The target was phage N-6-adenine-methyltransferase.

Target sequence: MNASLLSSKKMDYCTPQDFFDELNQEFHFTLDAAATSKSAKCPQYYTPETDGIKSPWSIAGGGAVFCNPPYGRKIGKWVRKAYEESRNGTTVVLLIPARTDTAYFHDYIYGCAEIRFVRGRLHFTDEDGNTYDRAPFPSMVVIYNGNKSEKVGVI

Starting binder: NLDYEILLELIEYFVRLLVKENGLNELTEEQIKEIIKRVQEKTLKEAEQDPELYEIMEKQVEKFENGDPNIATLRMLVEYFFDEIMSQ

Computed backbone of the complex, before any changes:
């Protein structure tokens, strides 16, 4: 097999616009915590350079924070950040893989947030909105609304 | 049908790319090969137990065989298992 034809460019796994729009009708996001200037779903956003993990999410003001974080080894730090920011009264909505066996799920999600399991598989996009094939993992929406919900549902 | 030989080679390619991207330059070739083996075994096990995942991987390998270099879904899966293995 000749792998030299494969792209070595790092791939962004951007939220499908229609999925974001549906959540946005409910939550009214004002901050995208993990974005680029091309991928951002909100007028206010953090990038790798401004680093959403180290930055305040209170700049969302009266709105909610949307966060589709990088899905690498730092995902637990993003979940912890979302949890911590929500304790200040900020509404935070995460879109992450539906992994229930991780420390961050048990420490910061289960019993701490509303969970909505995504039926089927999302089709993430590149930064230009071109749709990838179905994701190879299930997704969940994790909702921190300040004083917690323990609801589990399907979206 | 899923071509396992091609799938295993693509997994190796993506694991080596992930090692480089994560700055894991201290790993020996023997350690990298062990990581590759573990990701390959996990992928095969999961694809054989999950018909939807099998179909997804079959389509990704077919895209590669047809000259389409954009197999992002396979890369996503390899990264997903790589992160799991590296966190152990």
């Amino acid at each position: 097999m000749n792998a030299s034809l494969l792209s070595s460019k790092k791939m962004d796994y951007c939220t499908p616009q229609d999925f974001f729009d549906e959540l946005n009708q409910e939550f009214h996001f004002t901050l995208d915590a993990a974005a680029t200037s091309k991928s951002a779903k909100c007028p206010q956003y953090y990038t790798p350079e401004t680093d959403g993990i180290k930055s305040p999410w209170s700049i969302a003001g009266g709105g909610a924070v949307f966060c589709n974080p990088p899905y690498g080894r730092k995902i637990g730090k993003w979940v912890r950040k979302a949890y911590e920011e929500s304790r200040n009264g900020t509404t935070v909505v995460l879109l992450i893989p539906a992994r229930t066996d991780t420390a961050y799920f048990h420490d910061y999600i289960y019993g701490c947030a509303e969970i909505r399991f995504v039926r089927g598989r999302l089709h993430f996009t590149d930064e230009d909105g071109n749709t990838y094939d179905r994701a190879p993992f299930p997704s969940m929406v994790v909702i921190y609304n300040g004083n917690k919900s323990e609801k589990v549902g399907v979206i | 049908n899923l071509d396992y030989e091609i799938l295993l080679e693509l997994i190796e390619y993506f694991v080596r790319l992930l090692v480089k991207e994560n700055g894991l330059n201290e790993l020996t070739e023997e350690q990298i090969k062990e990581i590759i083996k573990r990701v390959q075994e996990k992928t095969l096990k999961e694809a054989e137990q999950d018909p939807e995942l099998y179909e997804i991987m079959e389509k990704q390998v077919e895209k590669f065989e047809n000259g389409d270099p954009n197999i992002a879904t396979l890369r996503m899966l390899v990264e997903y298992f790589f992160d799991e293995i590296m966190s152990q």

All structures and binding outcomes described here were computed by a model, and none was measured.

## Trial 1

Three binder residues were swapped: Asn22 to Gly, Glu55 to Gly and Asp83 to His. Asn22 had hydrogen-bonded to target Arg73, Glu55 had formed a salt bridge with target Arg134, and Asp83 had rested against target Gly72 and Arg73. With these swaps, the binder was predicted to hold the target more loosely. Neither glycine made a steady contact and His83 kept only Gly72, so the lost arginine contacts were a likely cause.

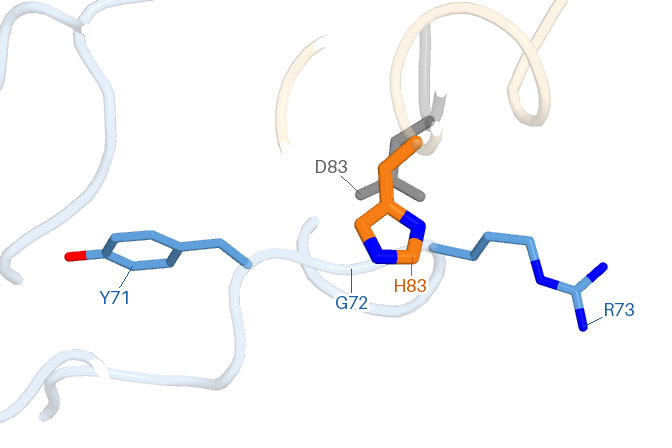
Asp83 to His near target Gly72 and Arg73, with the old side chain gray, the new one orange and target residues blue. Dashes in these pictures mark polar contacts in a single prediction; the discussion ignores those that don't recur across predictions.

## Trial 2

Binder Met76, which lay in helix 4 against target Tyr13, Tyr132 and Pro136, was swapped to Phe. Predicted binding suffered. The variant could not be placed reliably, leaving the cause uncertain, and the starting design remained the running best.

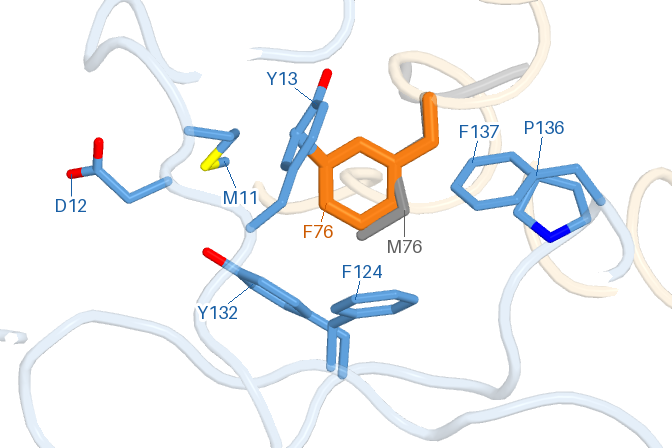
Met76 to Phe near target Tyr13, Tyr132 and Pro136.

## Trial 3

The binder's Met76 to Phe returned alongside Glu65 to Gln and Thr73 to Ser. Glu65 had made no steady contact, while Thr73 had touched target Pro136. Were the binder to take on all three, the model indicated, binding would improve. This became the running best.

Ser73 hydrogen-bonded to the backbone of target Arg134, and Phe76 nestled among target Tyr13, Tyr71, Phe124, Pro136 and Phe137. Shedding threonine's methyl group may have let helix 4 settle so that the ring fitted this largely aromatic pocket.

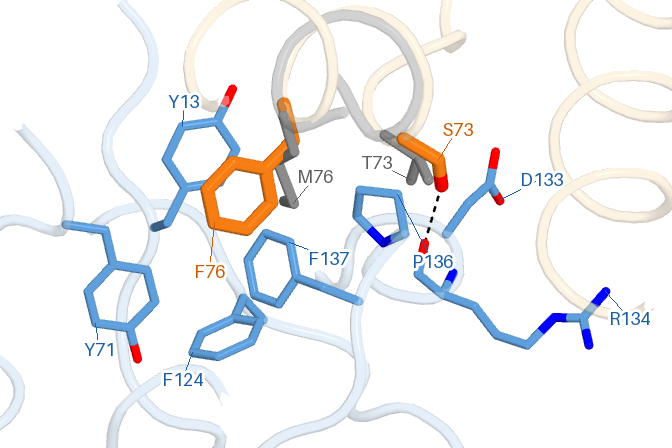
Met76 to Phe and Thr73 to Ser near target Tyr13, Arg134 and Phe137.

## Trial 4

Binder Glu52, in helix 3, was swapped to Tyr. It had formed salt bridges with target Arg121 and Arg134. The swap made for a far worse predicted binder. No dependable complex emerged, plausibly because a neutral ring could not replace a negative charge between two arginines.

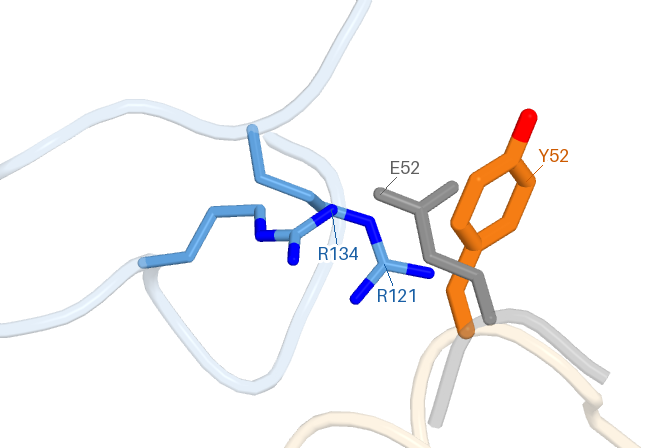
Glu52 to Tyr near target Arg121 and Arg134.

## Trial 5

Binder Phe76, seated in the aromatic pocket, was swapped back to Met. This variant was predicted to bind much like the running best. Methionine touched target Tyr13, Ala135, Pro136 and Phe137, suggesting that a flexible hydrophobic chain could serve without reaching Tyr71 or Phe124. The running best kept Phe76.

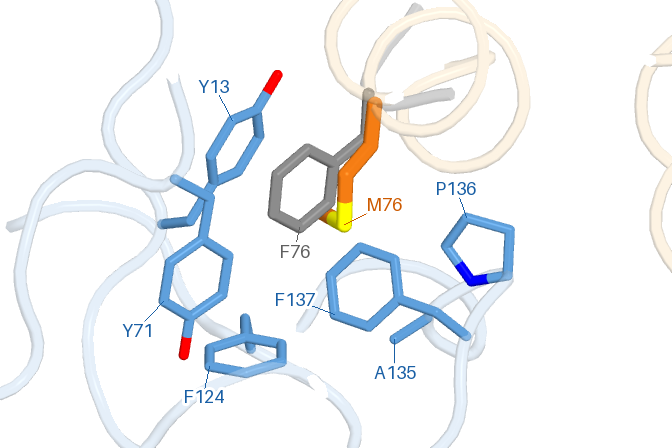
Phe76 to Met near target Tyr13, Ala135, Pro136 and Phe137.

## Trial 6

The binder received Phe64 to Lys, Arg75 to Gly and Ser87 to Glu. Phe64 had covered target Met1 and Leu6, Arg75 had touched target Met11 and hydrogen-bonded to the Lys9 backbone, and Ser87 had met target Arg73. Modelled binding suffered greatly.

Glu87 still touched Arg73, but Lys64 and Gly75 found no steady partners. The binder shifted, and helix 1 lost contact with target Met1 and Ala3. Releasing the target's N-terminal segment probably did the damage.

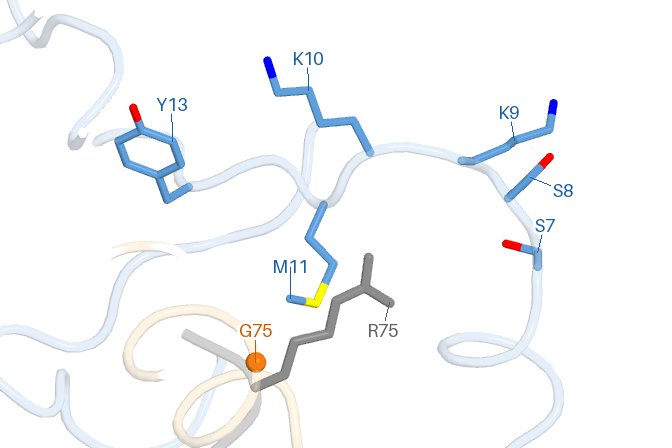
Arg75 to Gly near target Ser7, Lys9 and Met11.

## Trial 7

Binder Ser73, hydrogen-bonded to the backbone of target Arg134, was swapped back to Thr. The expected result was a large loss of binding, with no reliable placement on the target. This isolated Ser73 as important, at least beside Phe76. Since both residues carry a hydroxyl, crowding by the extra methyl was the likely problem.

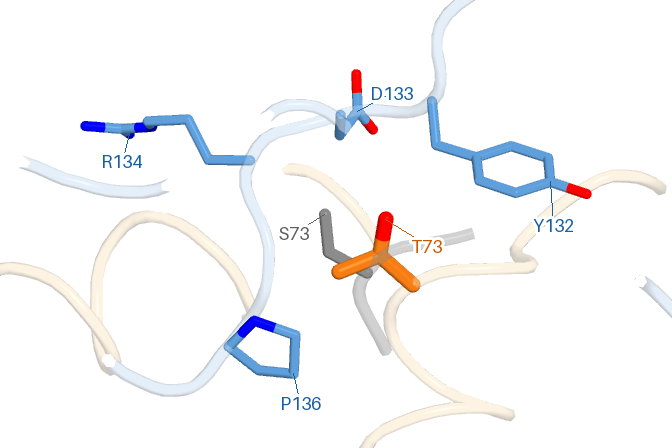
Ser73 to Thr near target Arg134 and Pro136.

## Trial 8

Binder swaps Ile56 to Leu and Phe76 to Ile came together. Ile56 had leaned on target Arg134, and Phe76 had filled the aromatic pocket. The pair made for a much poorer binder in the model, with no trustworthy arrangement. Both positions stayed hydrophobic, which pointed to shape as the cause.

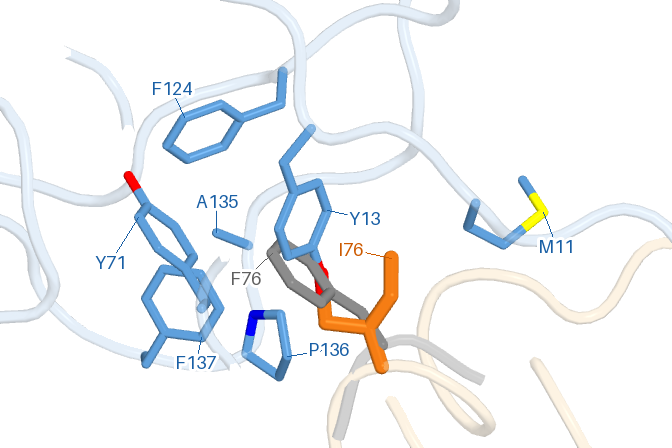
Phe76 to Ile near target Tyr13, Tyr71 and Phe124.

## Trial 9

Phe76 to Ile was next combined with Leu53 to Phe and Ile56 to Trp. Binder Leu53 and Ile56 had touched target Pro136 and Arg134, respectively. This variant was predicted to bind far more loosely, and its position was uncertain. The larger rings may have crowded the target loop, though Ile76 could equally have been responsible.

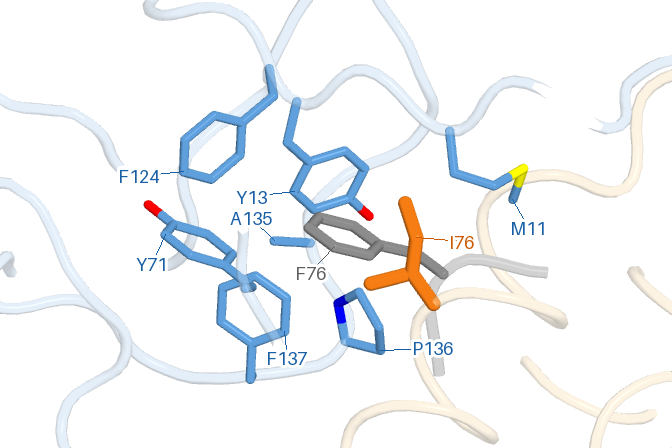
Phe76 to Ile near target Ala135, Pro136 and Phe137.

## Trial 10

Binder Asp83, against target Gly72, was swapped to His, this time alone. Predicted binding improved, and His83 joined the running best.

Histidine kept the Gly72 contact. Elsewhere, binder Pro69 reached target Leu5, and binder Arg75 gained a hydrogen bond to the backbone of target Ser7. The local contacts did not explain the gain, but it suggested that the glycines had been the liability in trial 1, albeit on a different background.

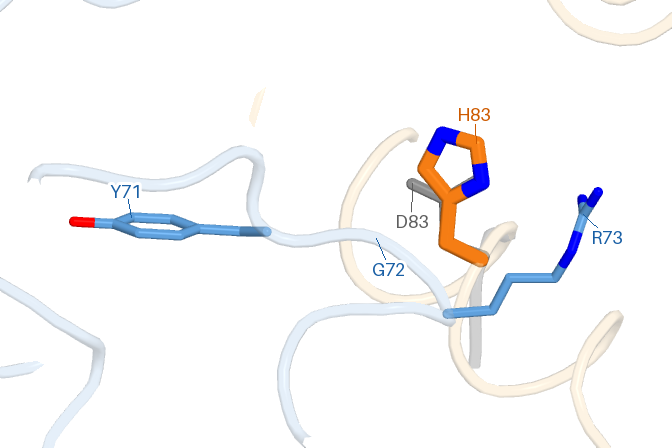
Asp83 to His near target Tyr71, Gly72 and Arg73.

## Trial 11

Asn22 to Lys and Lys45 to Glu altered two binder positions with no steady target contact in the running best. Were the binder to adopt both, the computed result would be a large loss of binding. Neither new residue engaged the target, yet contacts with target Lys10, Phe124 and Phe137 were lost elsewhere. The effect seemed indirect, and its origin was unclear.

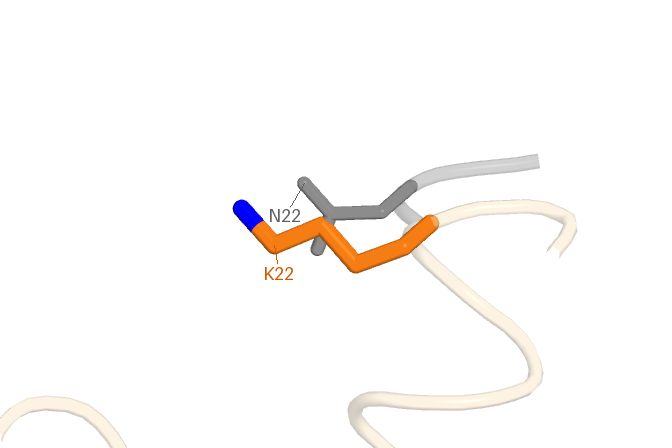
Asn22 to Lys, with no target residue near enough to draw.

## Trial 12

Two binder side chains in helix 4 grew: Ala72 to Leu and Tyr80 to Trp. Ala72 had touched target Tyr132, while Tyr80 had lain against target Pro97, Arg99 and Phe137, hydrogen-bonding to the arginine. These swaps made for a far worse predicted binder.

Leu72 added target Met11, and Trp80 kept the packing but not the hydrogen bond. Binder Phe76 and His83 lost target Phe124 and Gly72, respectively, so the added bulk may have unseated the helix.

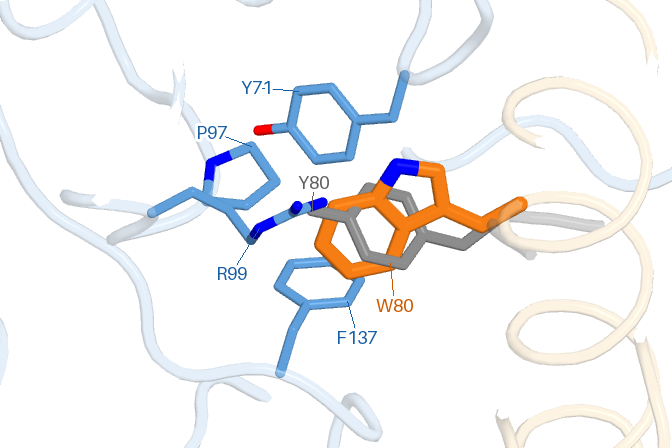
Tyr80 to Trp near target Pro97, Arg99 and Phe137.

## Trial 13

The binder took Phe76 to Leu, in the aromatic pocket, and Glu79 to Val. Glu79 had hydrogen-bonded to target Tyr13. The variant was predicted to bind more loosely. Val79 only grazed target Tyr71, and Leu76 missed Tyr71 and Phe124. Methionine had missed both without evident cost, so leucine's branching or the loss of Glu79 seemed the likelier cause.

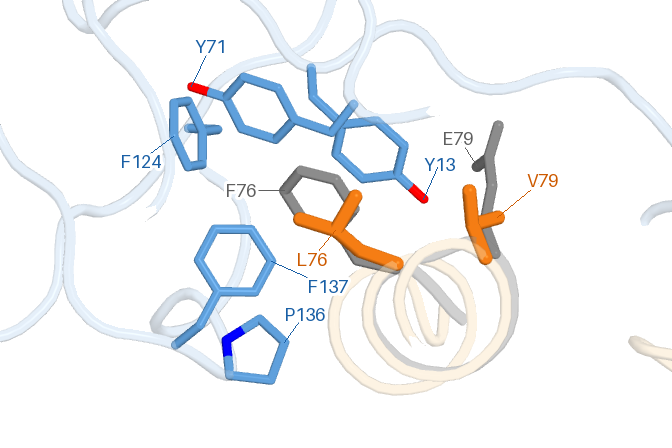
Phe76 to Leu and Glu79 to Val near target Tyr13 and Tyr71.

## Trial 14

The pocket swap Phe76 to Ile was paired with Glu41 to Lys, at a binder position in helix 2 with no steady contact. Computed binding suffered badly. Lys41 stayed free of the target, while Ile76 retained target Tyr13, Pro136 and Phe137. Isoleucine, branched close to the backbone, probably fitted less well than Phe or Met, although the charge reversal could have contributed.

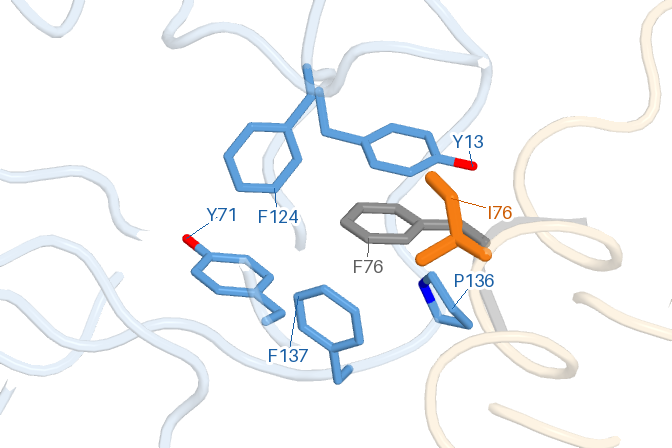
Phe76 to Ile near target Tyr13, Pro136 and Phe137.

## Trial 15

The binder swaps were Glu9 to Asp, Leu17 to Phe and Asp50 to Ala. Glu9 had touched target Met1, Leu17 had touched target Ser8, and Asp50 had formed a salt bridge with target Arg121. Taking on all three was predicted to bring a large loss of binding. No convincing complex was found. Removing the salt bridge was one plausible cause, and altered helix 1 packing another.

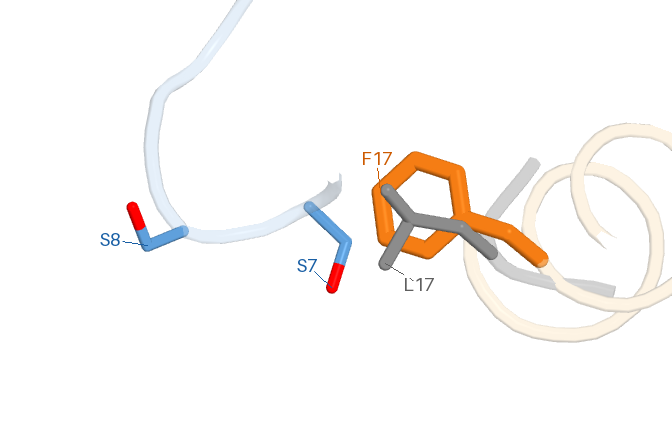
Leu17 to Phe near target Ser7 and Ser8.

## Trial 16

Phe81 to Leu and Met86 to Leu changed two residues in binder helix 4, neither in steady contact with the target. They made for a better predicted binder, and both entered the running best. Leu86 now lay against target Arg73, perhaps along its hydrocarbon stem. Leu81 remained off the interface but might have helped internal packing, so neither swap could be credited alone.

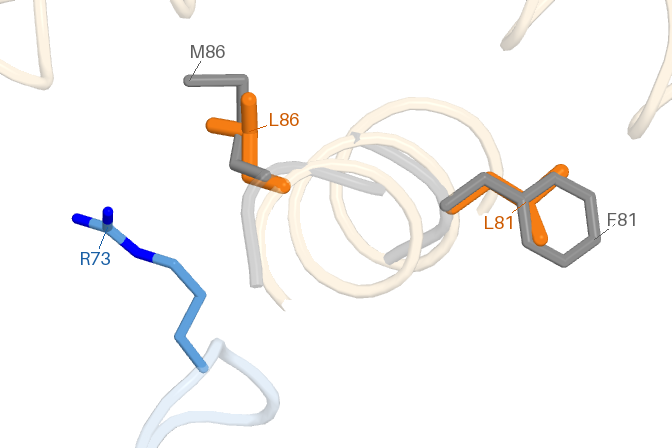
Met86 to Leu and Phe81 to Leu, with target Arg73.

## Trial 17

The binder received Leu10 to Pro, Tyr13 to Met and Ile56 to Leu. Leu10 had touched target Met1, and Ile56 target Arg134. The binder's own Tyr13 had covered target Ala3 and Leu6, hydrogen-bonding to the latter's backbone. The variant was expected to bind far more loosely and could not be positioned with confidence. Proline probably disrupted helix 1, and methionine lacked tyrosine's hydroxyl.

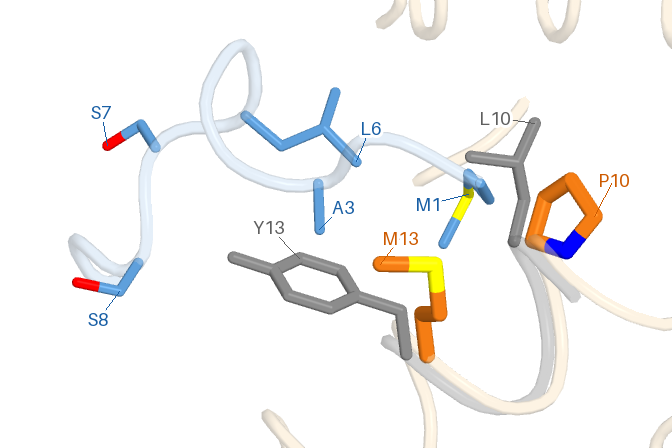
Tyr13 to Met and Leu10 to Pro, overlaid on the earlier design's pose near target Met1, Ala3 and Leu6.

## Trial 18

The binder swaps were Phe14 to Leu, Phe64 to Met and Arg75 to Phe. Both phenylalanines had touched target Leu6, with Phe64 also reaching Met1, and Arg75 had hydrogen-bonded to the backbone of target Ser7 and Lys9. Predicted binding suffered severely, and no reliable structure emerged. Phe75 could not supply those hydrogen bonds, so a weakened hold on the N-terminal segment was again plausible.

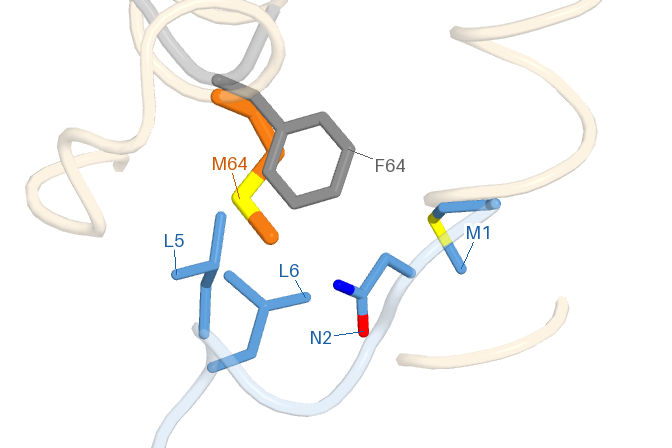
Phe64 to Met, overlaid on the earlier design's pose near target Met1 and Leu6.

## What the predictions favored

The overall best design came from trial 16 and was predicted to bind far better than the start. It carried Glu65 to Gln, Thr73 to Ser, Met76 to Phe, Phe81 to Leu, Asp83 to His and Met86 to Leu.

Final binder: NLDYEILLELIEYFVRLLVKENGLNELTEEQIKEIIKRVQEKTLKEAEQDPELYEIMEKQVEKFQNGDPNIASLRFLVEYLFHEILSQ

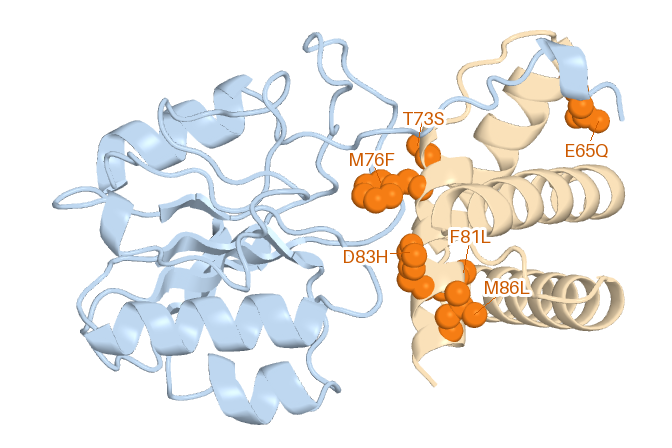
The final complex, with the target pale blue, the binder pale orange and side chains that differ from the start as orange spheres.

In binder helix 4, the predictions favored a small Ser73 against the target backbone, together with Phe or Met at position 76 in the aromatic pocket. They preferred His to Asp at 83 and favored Leu81 and Leu86 as a pair. The target's Arg121 and Arg134 called for acidic partners, most clearly binder Glu52 and probably Asp50 and Glu55. Its N-terminal segment appeared to need hydrophobic cover from binder Leu10, Tyr13, Phe14 and Phe64, plus hydrogen bonds from Arg75.

The clearest things to avoid in the binder were Thr73 beside Phe76, and Tyr in place of Glu52. On the weaker evidence of combined swaps, the predictions also disfavored Ile or Leu at 76, extra bulk at 72 and 80, replacing Ile56, and proline within helix 1.